User: The target is a serine/threonine protein kinase from Bacteroidota, possibly just one domain of it. How does the starting minibinder sit on it?

Target: MKKILKCAFVNLLIAMVGGFTSVYAQATGDSFATALKNKSANLVYIYSEAPGFAAEKGGKVEGVTVDVMRDFEAFLLDKYGITVQSTINKQHANNFTTYLSAVKRSSGGVFGLSNTTITEARKRAYTFSPSYISNIAMLLTHKDVPTLGSLQQIAEAFKGKTAITIKETTNEDEILKIKAKYMPALKIEYVNYFDEAMVKISNSTDYFTNVDFTYYLNALNTKKPVKRHPVGDNATEEFGIIMPKNSDWVEPFNEFLNEDYQTGSNYRKIIATHLGPNALQLLDAITLSK

Starting design: MSEDEYTLIKFDEFMDAFAKFMRRVLAVANEDELEILRLFLEDLLDFAEESSDDEFVEWMIEYAGNPDGLLEAFRKYMKEMRKQ

Here is the predicted structure of the unmutated complex.
Amino acid sequence: MKKILKCAFVNLLIAMVGGFTSVYAQATGDSFATALKNKSANLVYIYSEAPGFAAEKGGKVEGVTVDVMRDFEAFLLDKYGITVQSTINKQHANNFTTYLSAVKRSSGGVFGLSNTTITEARKRAYTFSPSYISNIAMLLTHKDVPTLGSLQQIAEAFKGKTAITIKETTNEDEILKIKAKYMPALKIEYVNYFDEAMVKISNSTDYFTNVDFTYYLNALNTKKPVKRHPVGDNATEEFGIIMPKNSDWVEPFNEFLNEDYQTGSNYRKIIATHLGPNALQLLDAITLSK
Amino acid sequence: MSEDEYTLIKFDEFMDAFAKFMRRVLAVANEDELEILRLFLEDLLDFAEESSDDEFVEWMIEYAGNPDGLLEAFRKYMKEMRKQ
């Protein structure tokens, strides 16, 4: 009985999924097994816009993930004698959801280039490289707000301030944790873009926000009068290179993206080039605090 | 009532709830939400193919007669799929 009912539902799902065919060509790259045999590989890089990580500038996609893949191609040549021909698929540049869908449906040597968070849900449906960088959600104010010594002080130190955030973001979740634990009367103002939050805290000590570290690094690079409060950092999210489920490229990628590479001068130059020199100091400080 | 009779009744209630769920989403979904729905259905297919018959039936019974539960599961899935 149970197997018959499961098979009936499976057949319905197959028919329904087939009915959604196929606005997008399915991306296919060579498997690692094929690349080893042929000493050559055709790889496909699907990208979604993420400034600093993968973004189009002057007709070229550039960023941390692009340079990491260039170094991976050099590693493949040096270690395995594999010559790579790669192409960048730009069809999903403006839509992260279709980017994820395109990677999921792909096969062989396909790699997603963006700021893609490694999550337990995604690990069930995709293959990931090791993390190449931690994402850090940060508590920011105007530079004239005294630096918090602990979160326990926040109710008094930030008394009367308004939090700025965007609904249904992990940054809102950080604000709501502060409200629930320390500041039940906290006023929250909602905006549509985090750049609006950065303007508010740049112009007044009456606000605070939570944003991802790239907004802080941009504020430093443009000399905005903002301050990070380190006790408010959340560095639990990690970014990885996403691949289709059961990709055999994970093995050489794990070999390549090791501690020696990530502490090496070449990788550190990549981070500084695309995220700014302050990015290295920030990431070193986060690593030491663990 | 036998276990097979109960399971059949729950399967019928589940299929009705699933049809209601699909009609509600398809009535209002934009292009992005249709793509997320496709991914959701593919994940359900993977689950059904990889699970034991007992695991599938237990999951199916949770949603029998419960289209709102399926909508909530889909809303949560959409939030996860939009996270960068």

Expert: The binder's first three helices lie against the target's greasy N-terminal helix, around Phe9, Leu13 and Met16. Its second helix also reaches target residues Thr97 to Arg105, while its fourth helix and tail meet Thr117, Arg122 and their neighbors. All structures and effects here are computed, with no experimental confirmation.

User: Binder Leu41 rests on target Met16 and Phe20, while Glu80 hydrogen-bonds to Thr119 and touches Ala121. Do L41D and E80Y help or hurt?

Expert: They hurt predicted binding badly. Asp41 touches target Leu13 instead, and Tyr80 keeps only a backbone hydrogen bond to Arg122. A charge on a greasy surface is probably costly, though either mutation could be responsible.

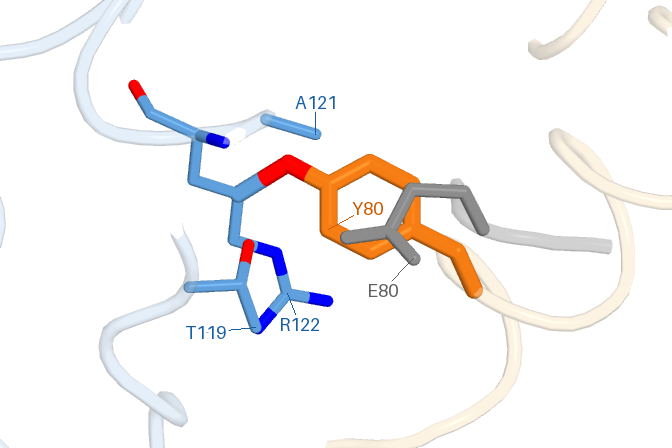
E80Y near target Thr119, Ala121 and Arg122, with the old side chain gray, the new one orange and target residues blue. The close-ups each come from a single predicted structure, whose polar contacts are dashed; only those that persist from model to model count as bonds in the text.

User: Binder Ser52 grazes target Lys6, and Phe56 lies against Lys6 and Phe9. Is the S52E, F56N variant expected to bind less well than the starting design?

Expert: Yes, far weaker binding is predicted. The variant has no reliable modelled placement, so its contacts are unknown. Losing the aromatic ring beside target Phe9 is a plausible cause, but S52E may contribute.

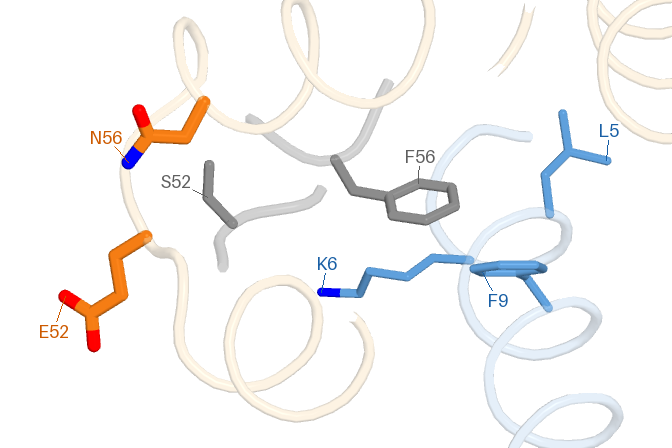
F56N and S52E, laid onto the earlier design's pose, near target Leu5, Lys6 and Phe9.

User: Binder Leu39 touches target Ser101, Ala48 skims Lys6 and Val10, and Gln84 meets Phe96 and Thr117. With L39M, A48S and Q84R, is the binder predicted to become less sticky?

Expert: No, it is predicted to become stickier, and this variant becomes the current lead. Met39 also reaches target Leu100, while Ser48 makes only glancing contact. Arg84 adds hydrogen bonds to target Ser114, Asn115 and the backbone of target Glu49. Its long, donor-rich side chain seems well suited to this polar site, though the three mutations share the credit.

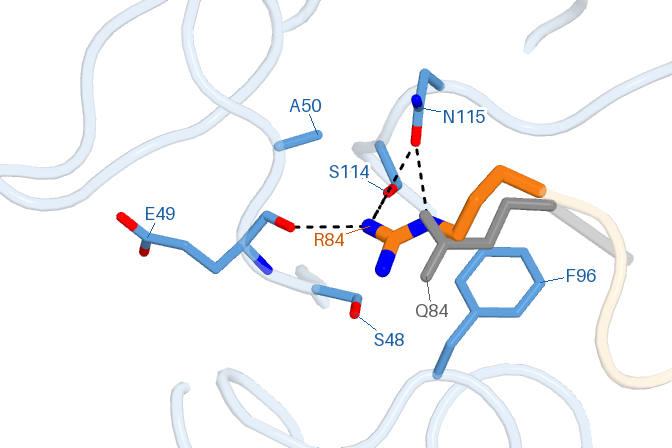
Q84R among target Ser48, Glu49, Ala50, Phe96, Ser114 and Asn115.

User: The binder's own Glu49 touches target Val10, and Phe56 sits on Lys6 and Phe9. Tell me whether E49Q with F56Y affects binding.

Expert: It doesn't appear to in the predictions, so the lead stands. Both new residues keep the same partners, suggesting that position 49 can spare its charge and that tyrosine supplies the ring at 56.

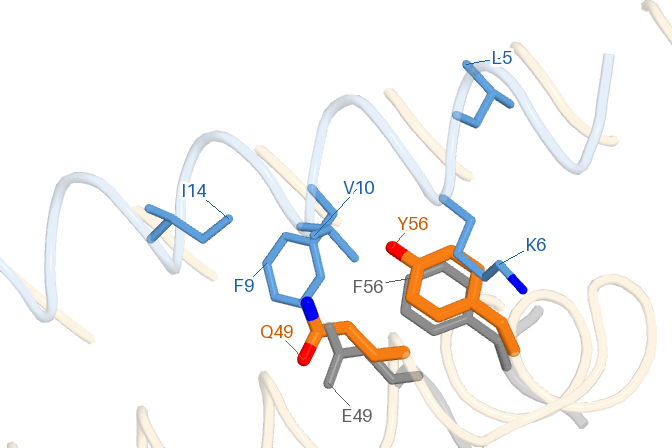
F56Y and E49Q beside target Leu5, Lys6, Phe9, Val10 and Ile14.

User: Binder Thr7 brushes target Leu5, Leu26 has no lasting partner, and Arg75 grazes Glu168. Explain whether the T7V, L26Y, R75K variant gains or loses predicted affinity.

Expert: Neither; predicted affinity is conserved, and the lead is unchanged. Val7 skims target Lys2 and Leu5, Tyr26 just reaches Phe20, and Lys75 has no consistent contact. These positions look peripheral.

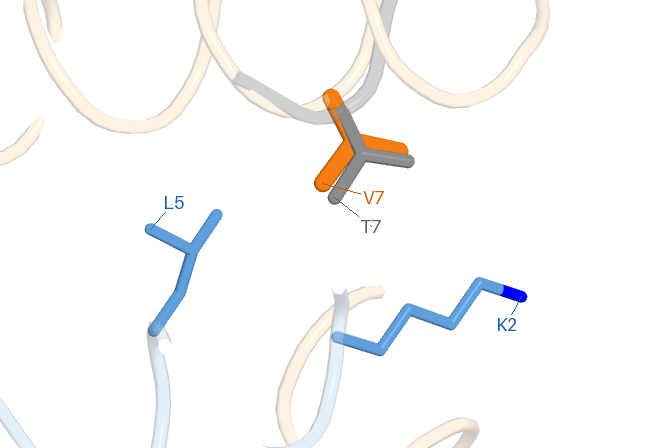
T7V near target Lys2 and Leu5.

User: Binder Phe11 leans on target Leu5, Met22 on Met16, and Glu35 hydrogen-bonds to Ser101. Do F11R, M22A and E35G help or hurt?

Expert: They hurt predicted binding. Arg11 still touches target Leu5, but Ala22 hardly reaches Met16 and Gly35 loses Ser101. Reduced hydrophobic cover, the missing hydrogen bond and glycine's tendency to loosen helices could all contribute.

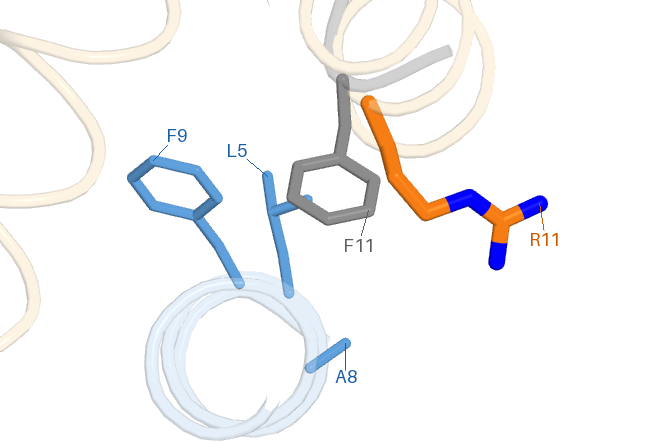
F11R beside target Leu5, Ala8 and Phe9.

User: Binder Leu26 lacks a regular partner, and Phe56 contacts target Lys6 and Phe9. Is the L26Y, F56Y variant expected to bind less well than the current lead?

Expert: No, comparable binding is predicted, and neither mutation is kept. Tyr26 only brushes target Phe20, and Tyr56 retains both partners. Again, either aromatic ring seems to serve at 56.

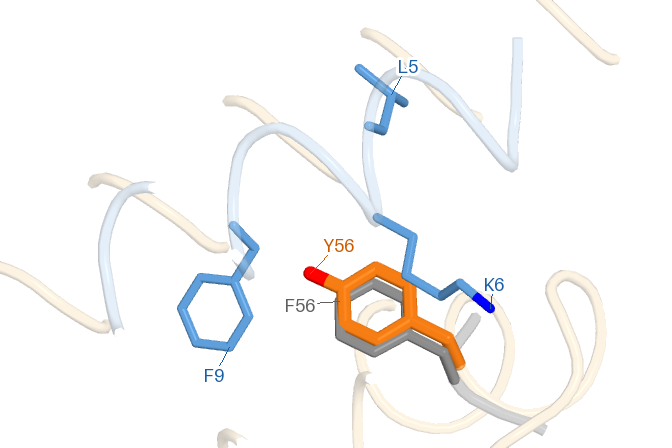
F56Y against target Leu5, Lys6 and Phe9.

User: Binder Thr7 grazes target Leu5, Ser48 skims the same helix, and Asp53 touches Lys3 and forms a salt bridge with Lys6. With T7V, S48A and D53E, does the modelled binder become less sticky?

Expert: No, it is predicted to be about equally sticky, so the lead stays. Val7 remains marginal, Ala48 makes a backbone hydrogen bond to target Lys6, and Glu53 keeps Lys3 but loses the salt bridge. Neither that bridge nor the serine looks essential.

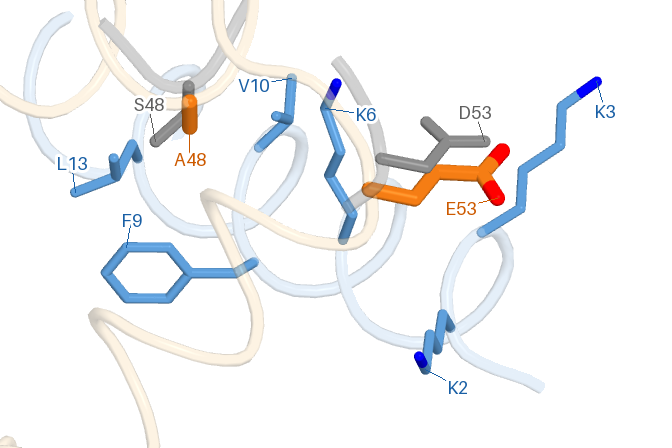
D53E and S48A near target Lys2, Lys3, Lys6, Phe9, Val10 and Leu13.

User: Binder Arg38 lies on target Phe20, close to the like-charged Arg105, and Met39 touches Leu100 and Ser101. Tell me whether R38E with M39L affects binding.

Expert: It seems to: predicted binding weakens. Glu38 keeps target Phe20 and gains a salt bridge with Arg105, but Leu39 falls short of Leu100. Methionine's reach may matter more than an exposed charge pair, although the two effects aren't separated.

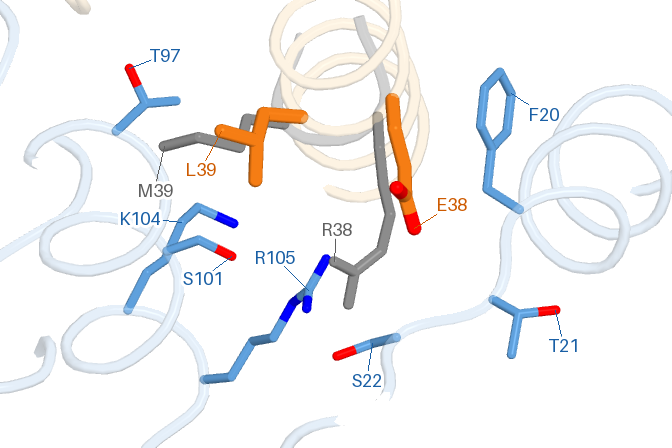
R38E and M39L near target Phe20, Thr21, Ser22, Thr97, Ser101, Lys104 and Arg105.

User: Binder Ile36 touches target Thr97, and Leu45 nestles among Val10, Leu13 and Ile14. Explain whether I36M with L45F gains or loses computed affinity.

Expert: Neither; computed affinity holds, and the lead remains. Met36 and Phe45 keep the same partners, so both sites appear to accept some variation in hydrophobic shape.

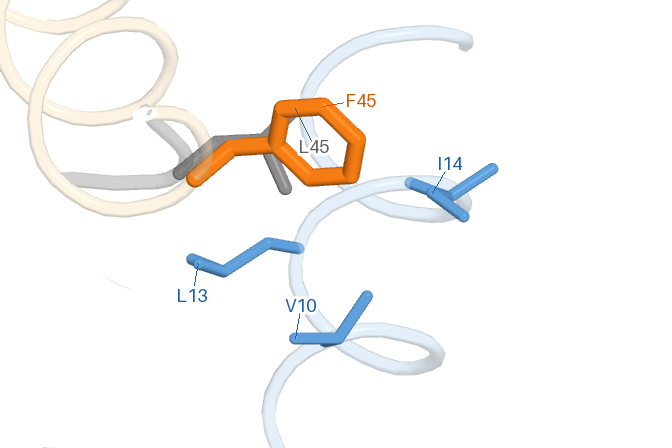
L45F against target Val10, Leu13 and Ile14.

User: Binder Glu35 hydrogen-bonds to target Ser101, and Arg84 to Ser114, Asn115 and the Glu49 backbone. Do E35A and R84L help or hurt?

Expert: They hurt, according to the predictions. Ala35 merely grazes target Thr97, while Leu84 keeps only Phe96 and a backbone hydrogen bond to Thr117. Neither new side chain can hydrogen-bond, which likely explains the loss.

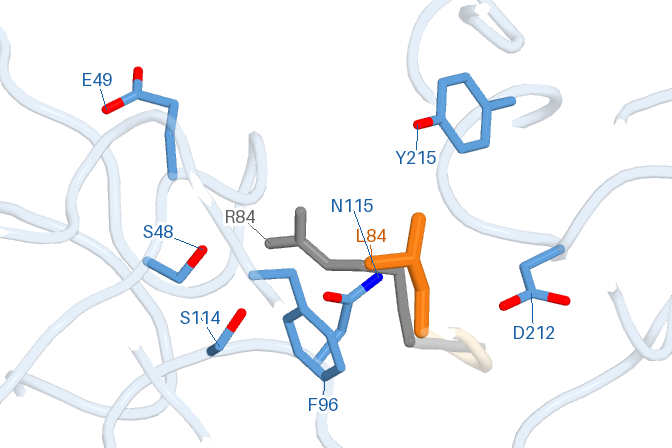
R84L near target Ser48, Glu49, Phe96, Ser114, Asn115, Asp212 and Tyr215.

User: Binder Leu37 touches target Phe20, Leu45 covers Val10, Leu13 and Ile14, and Met81 lightly brushes Leu100 and nearby residues. Is the L37W, L45W, M81L variant predicted to bind less well?

Expert: Yes, weaker binding is expected. Trp37 stays on target Phe20, Leu81 settles on Leu100, and Trp45 trades Val10 for Val17. Binder Met15 and Phe18 lose hydrophobic contacts too, so the bulky tryptophans may disturb how the helices fit together.

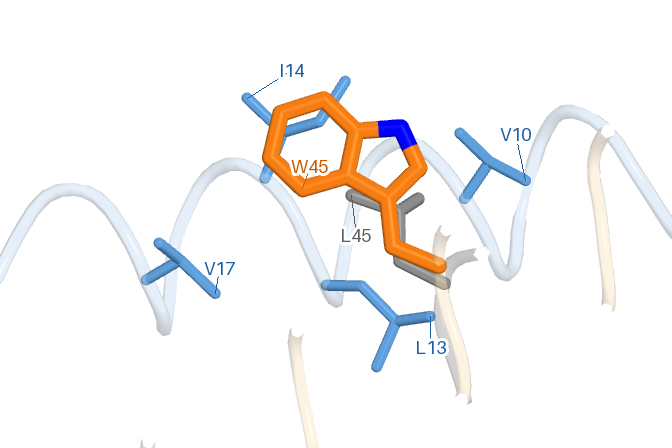
L45W beside target Val10, Leu13, Ile14 and Val17.

User: Binder Glu80 hydrogen-bonds to target Thr119 and pairs with Arg122, while Arg84 bonds to Ser114, Asn115 and the Glu49 backbone. With E80K and R84K, is the binder expected to become less sticky?

Expert: Yes, less sticky in the prediction. Lys80 retains only a backbone hydrogen bond to target Arg122. Lys84 still reaches target Glu49 but loses the bonds to Ser114 and Asn115. Positive charge alone apparently cannot reproduce arginine's network, and the charge reversal at 80 may also cost.

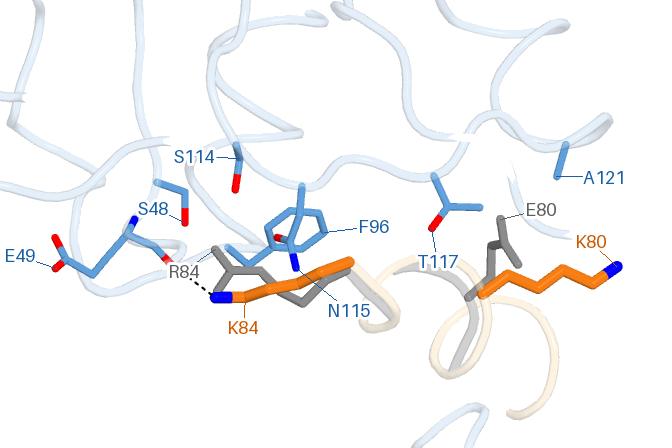
R84K and E80K near target Ser48, Glu49, Phe96, Ser114, Asn115, Thr117 and Ala121.

User: Binder Glu50 forms a salt bridge with target Lys245, and Lys79 with Asp173, beside Glu168 and Thr169. Tell me whether E50Q with K79Y affects binding.

Expert: It seems to: modelled binding weakens. Gln50 hardly meets target Lys245, and Tyr79 touches Thr169 and Thr170 while hydrogen-bonding to Asp173. Both charge pairs are gone, and the neutral contacts apparently don't compensate.

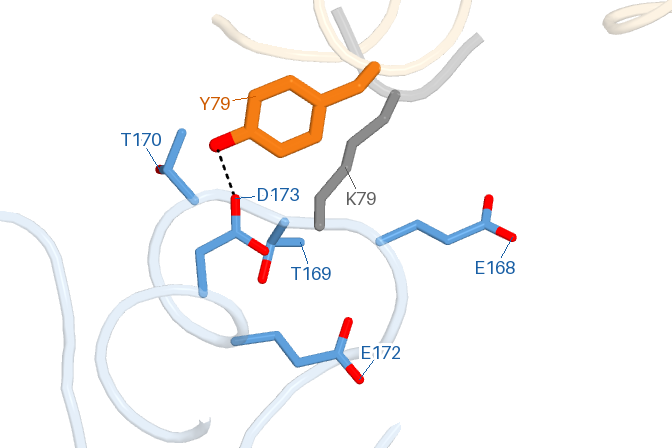
K79Y near target Glu168, Thr169, Thr170, Glu172 and Asp173.

User: Binder Ile9 has no persistent target contact, and Ile36 rests on target Thr97. Explain whether I9M with I36L gains or loses predicted affinity.

Expert: It gains predicted affinity and becomes the current lead. Met9 still has no partner and Leu36 still touches target Thr97, so their contacts don't explain the gain. Elsewhere, binder Met81 settles against target Arg122 as Glu80 loses its salt bridge there. Both new residues favor helices more than isoleucine does, which might help.

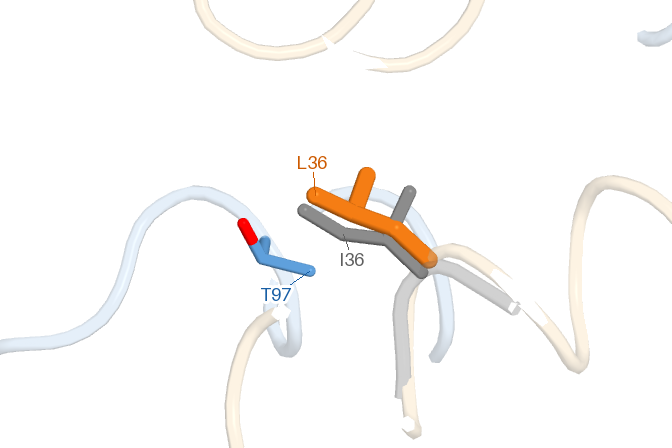
I36L beside target Thr97.

User: Neither binder Asp12 nor Glu31 regularly touches the target. Do D12N and E31A help or hurt?

Expert: Neither; predicted binding is about the same, and the lead stands. Asn12 and Ala31 also stay out of contact, which probably explains the indifference.

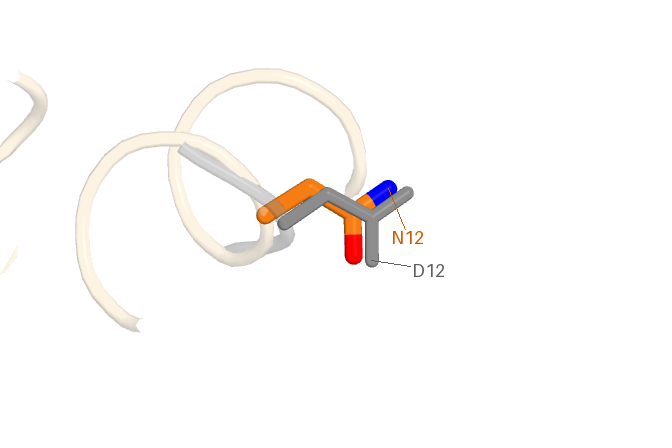
D12N, with no target residue close enough to be drawn.

User: Binder Glu3 pairs with target Lys2, Glu50 with Lys245, and Arg84 bonds to Ser114, Asn115 and the Glu49 backbone. Is the E3K, E50D, R84L variant expected to bind less well?

Expert: Yes, much weaker binding is predicted. Asp50 preserves its salt bridge, but Lys3 loses target Lys2, and Leu84 keeps only Phe96 and backbone bonds to Thr117. Losing arginine's network while placing a positive charge near the target's lysines may compound the damage.

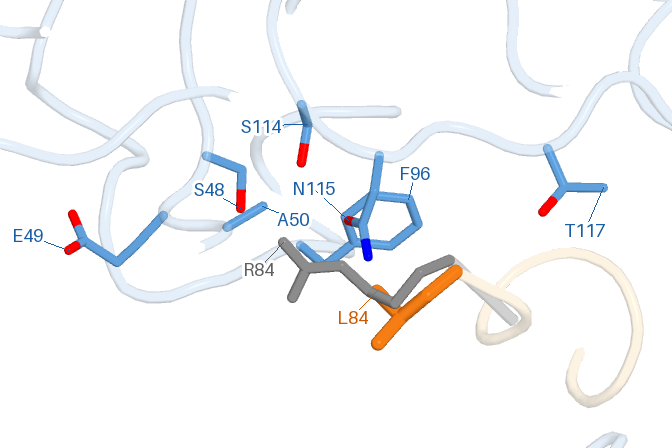
R84L among target Ser48, Glu49, Ala50, Phe96, Ser114, Asn115 and Thr117.

User: Which design comes out best overall?

Expert: The one carrying L39M, A48S, Q84R, I9M and I36L. It is predicted to bind far better than the starting design, with a confidently modelled interface.

Final design: MSEDEYTLMKFDEFMDAFAKFMRRVLAVANEDELELLRMFLEDLLDFSEESSDDEFVEWMIEYAGNPDGLLEAFRKYMKEMRKR

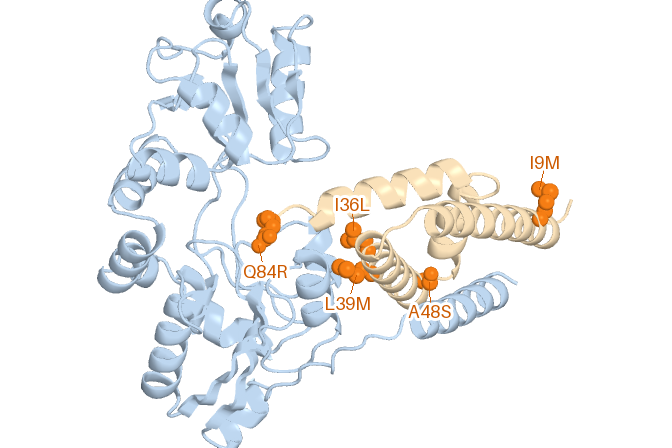
The whole final complex, with the target pale blue, the binder pale orange and side chains that differ from the start as orange spheres.

User: What does this target want from a binder?

Expert: The predictions favor hydrophobic cover for the target's N-terminal helix, from binder positions 11, 18, 22, 37, 41 and 45, with an aromatic ring at 56. They favor Leu36 on target Thr97, Met39 reaching Leu100, and Glu35 bonding to Ser101. At the tail, they favor Arg84 for the polar site around target Ser114 and Asn115; every variant replacing that arginine fares worse. Acids at binder positions 3, 50 and 80 and a lysine at 79 suit the target's nearby charges.

They disfavor charged or small polar residues on the greasy helix, tryptophans at 37 and 45 together, and removing the tail's hydrogen bonds, while positions 7, 12, 26, 31 and 75 look tolerant. Since every variant combines mutations, each single-position preference remains an inference.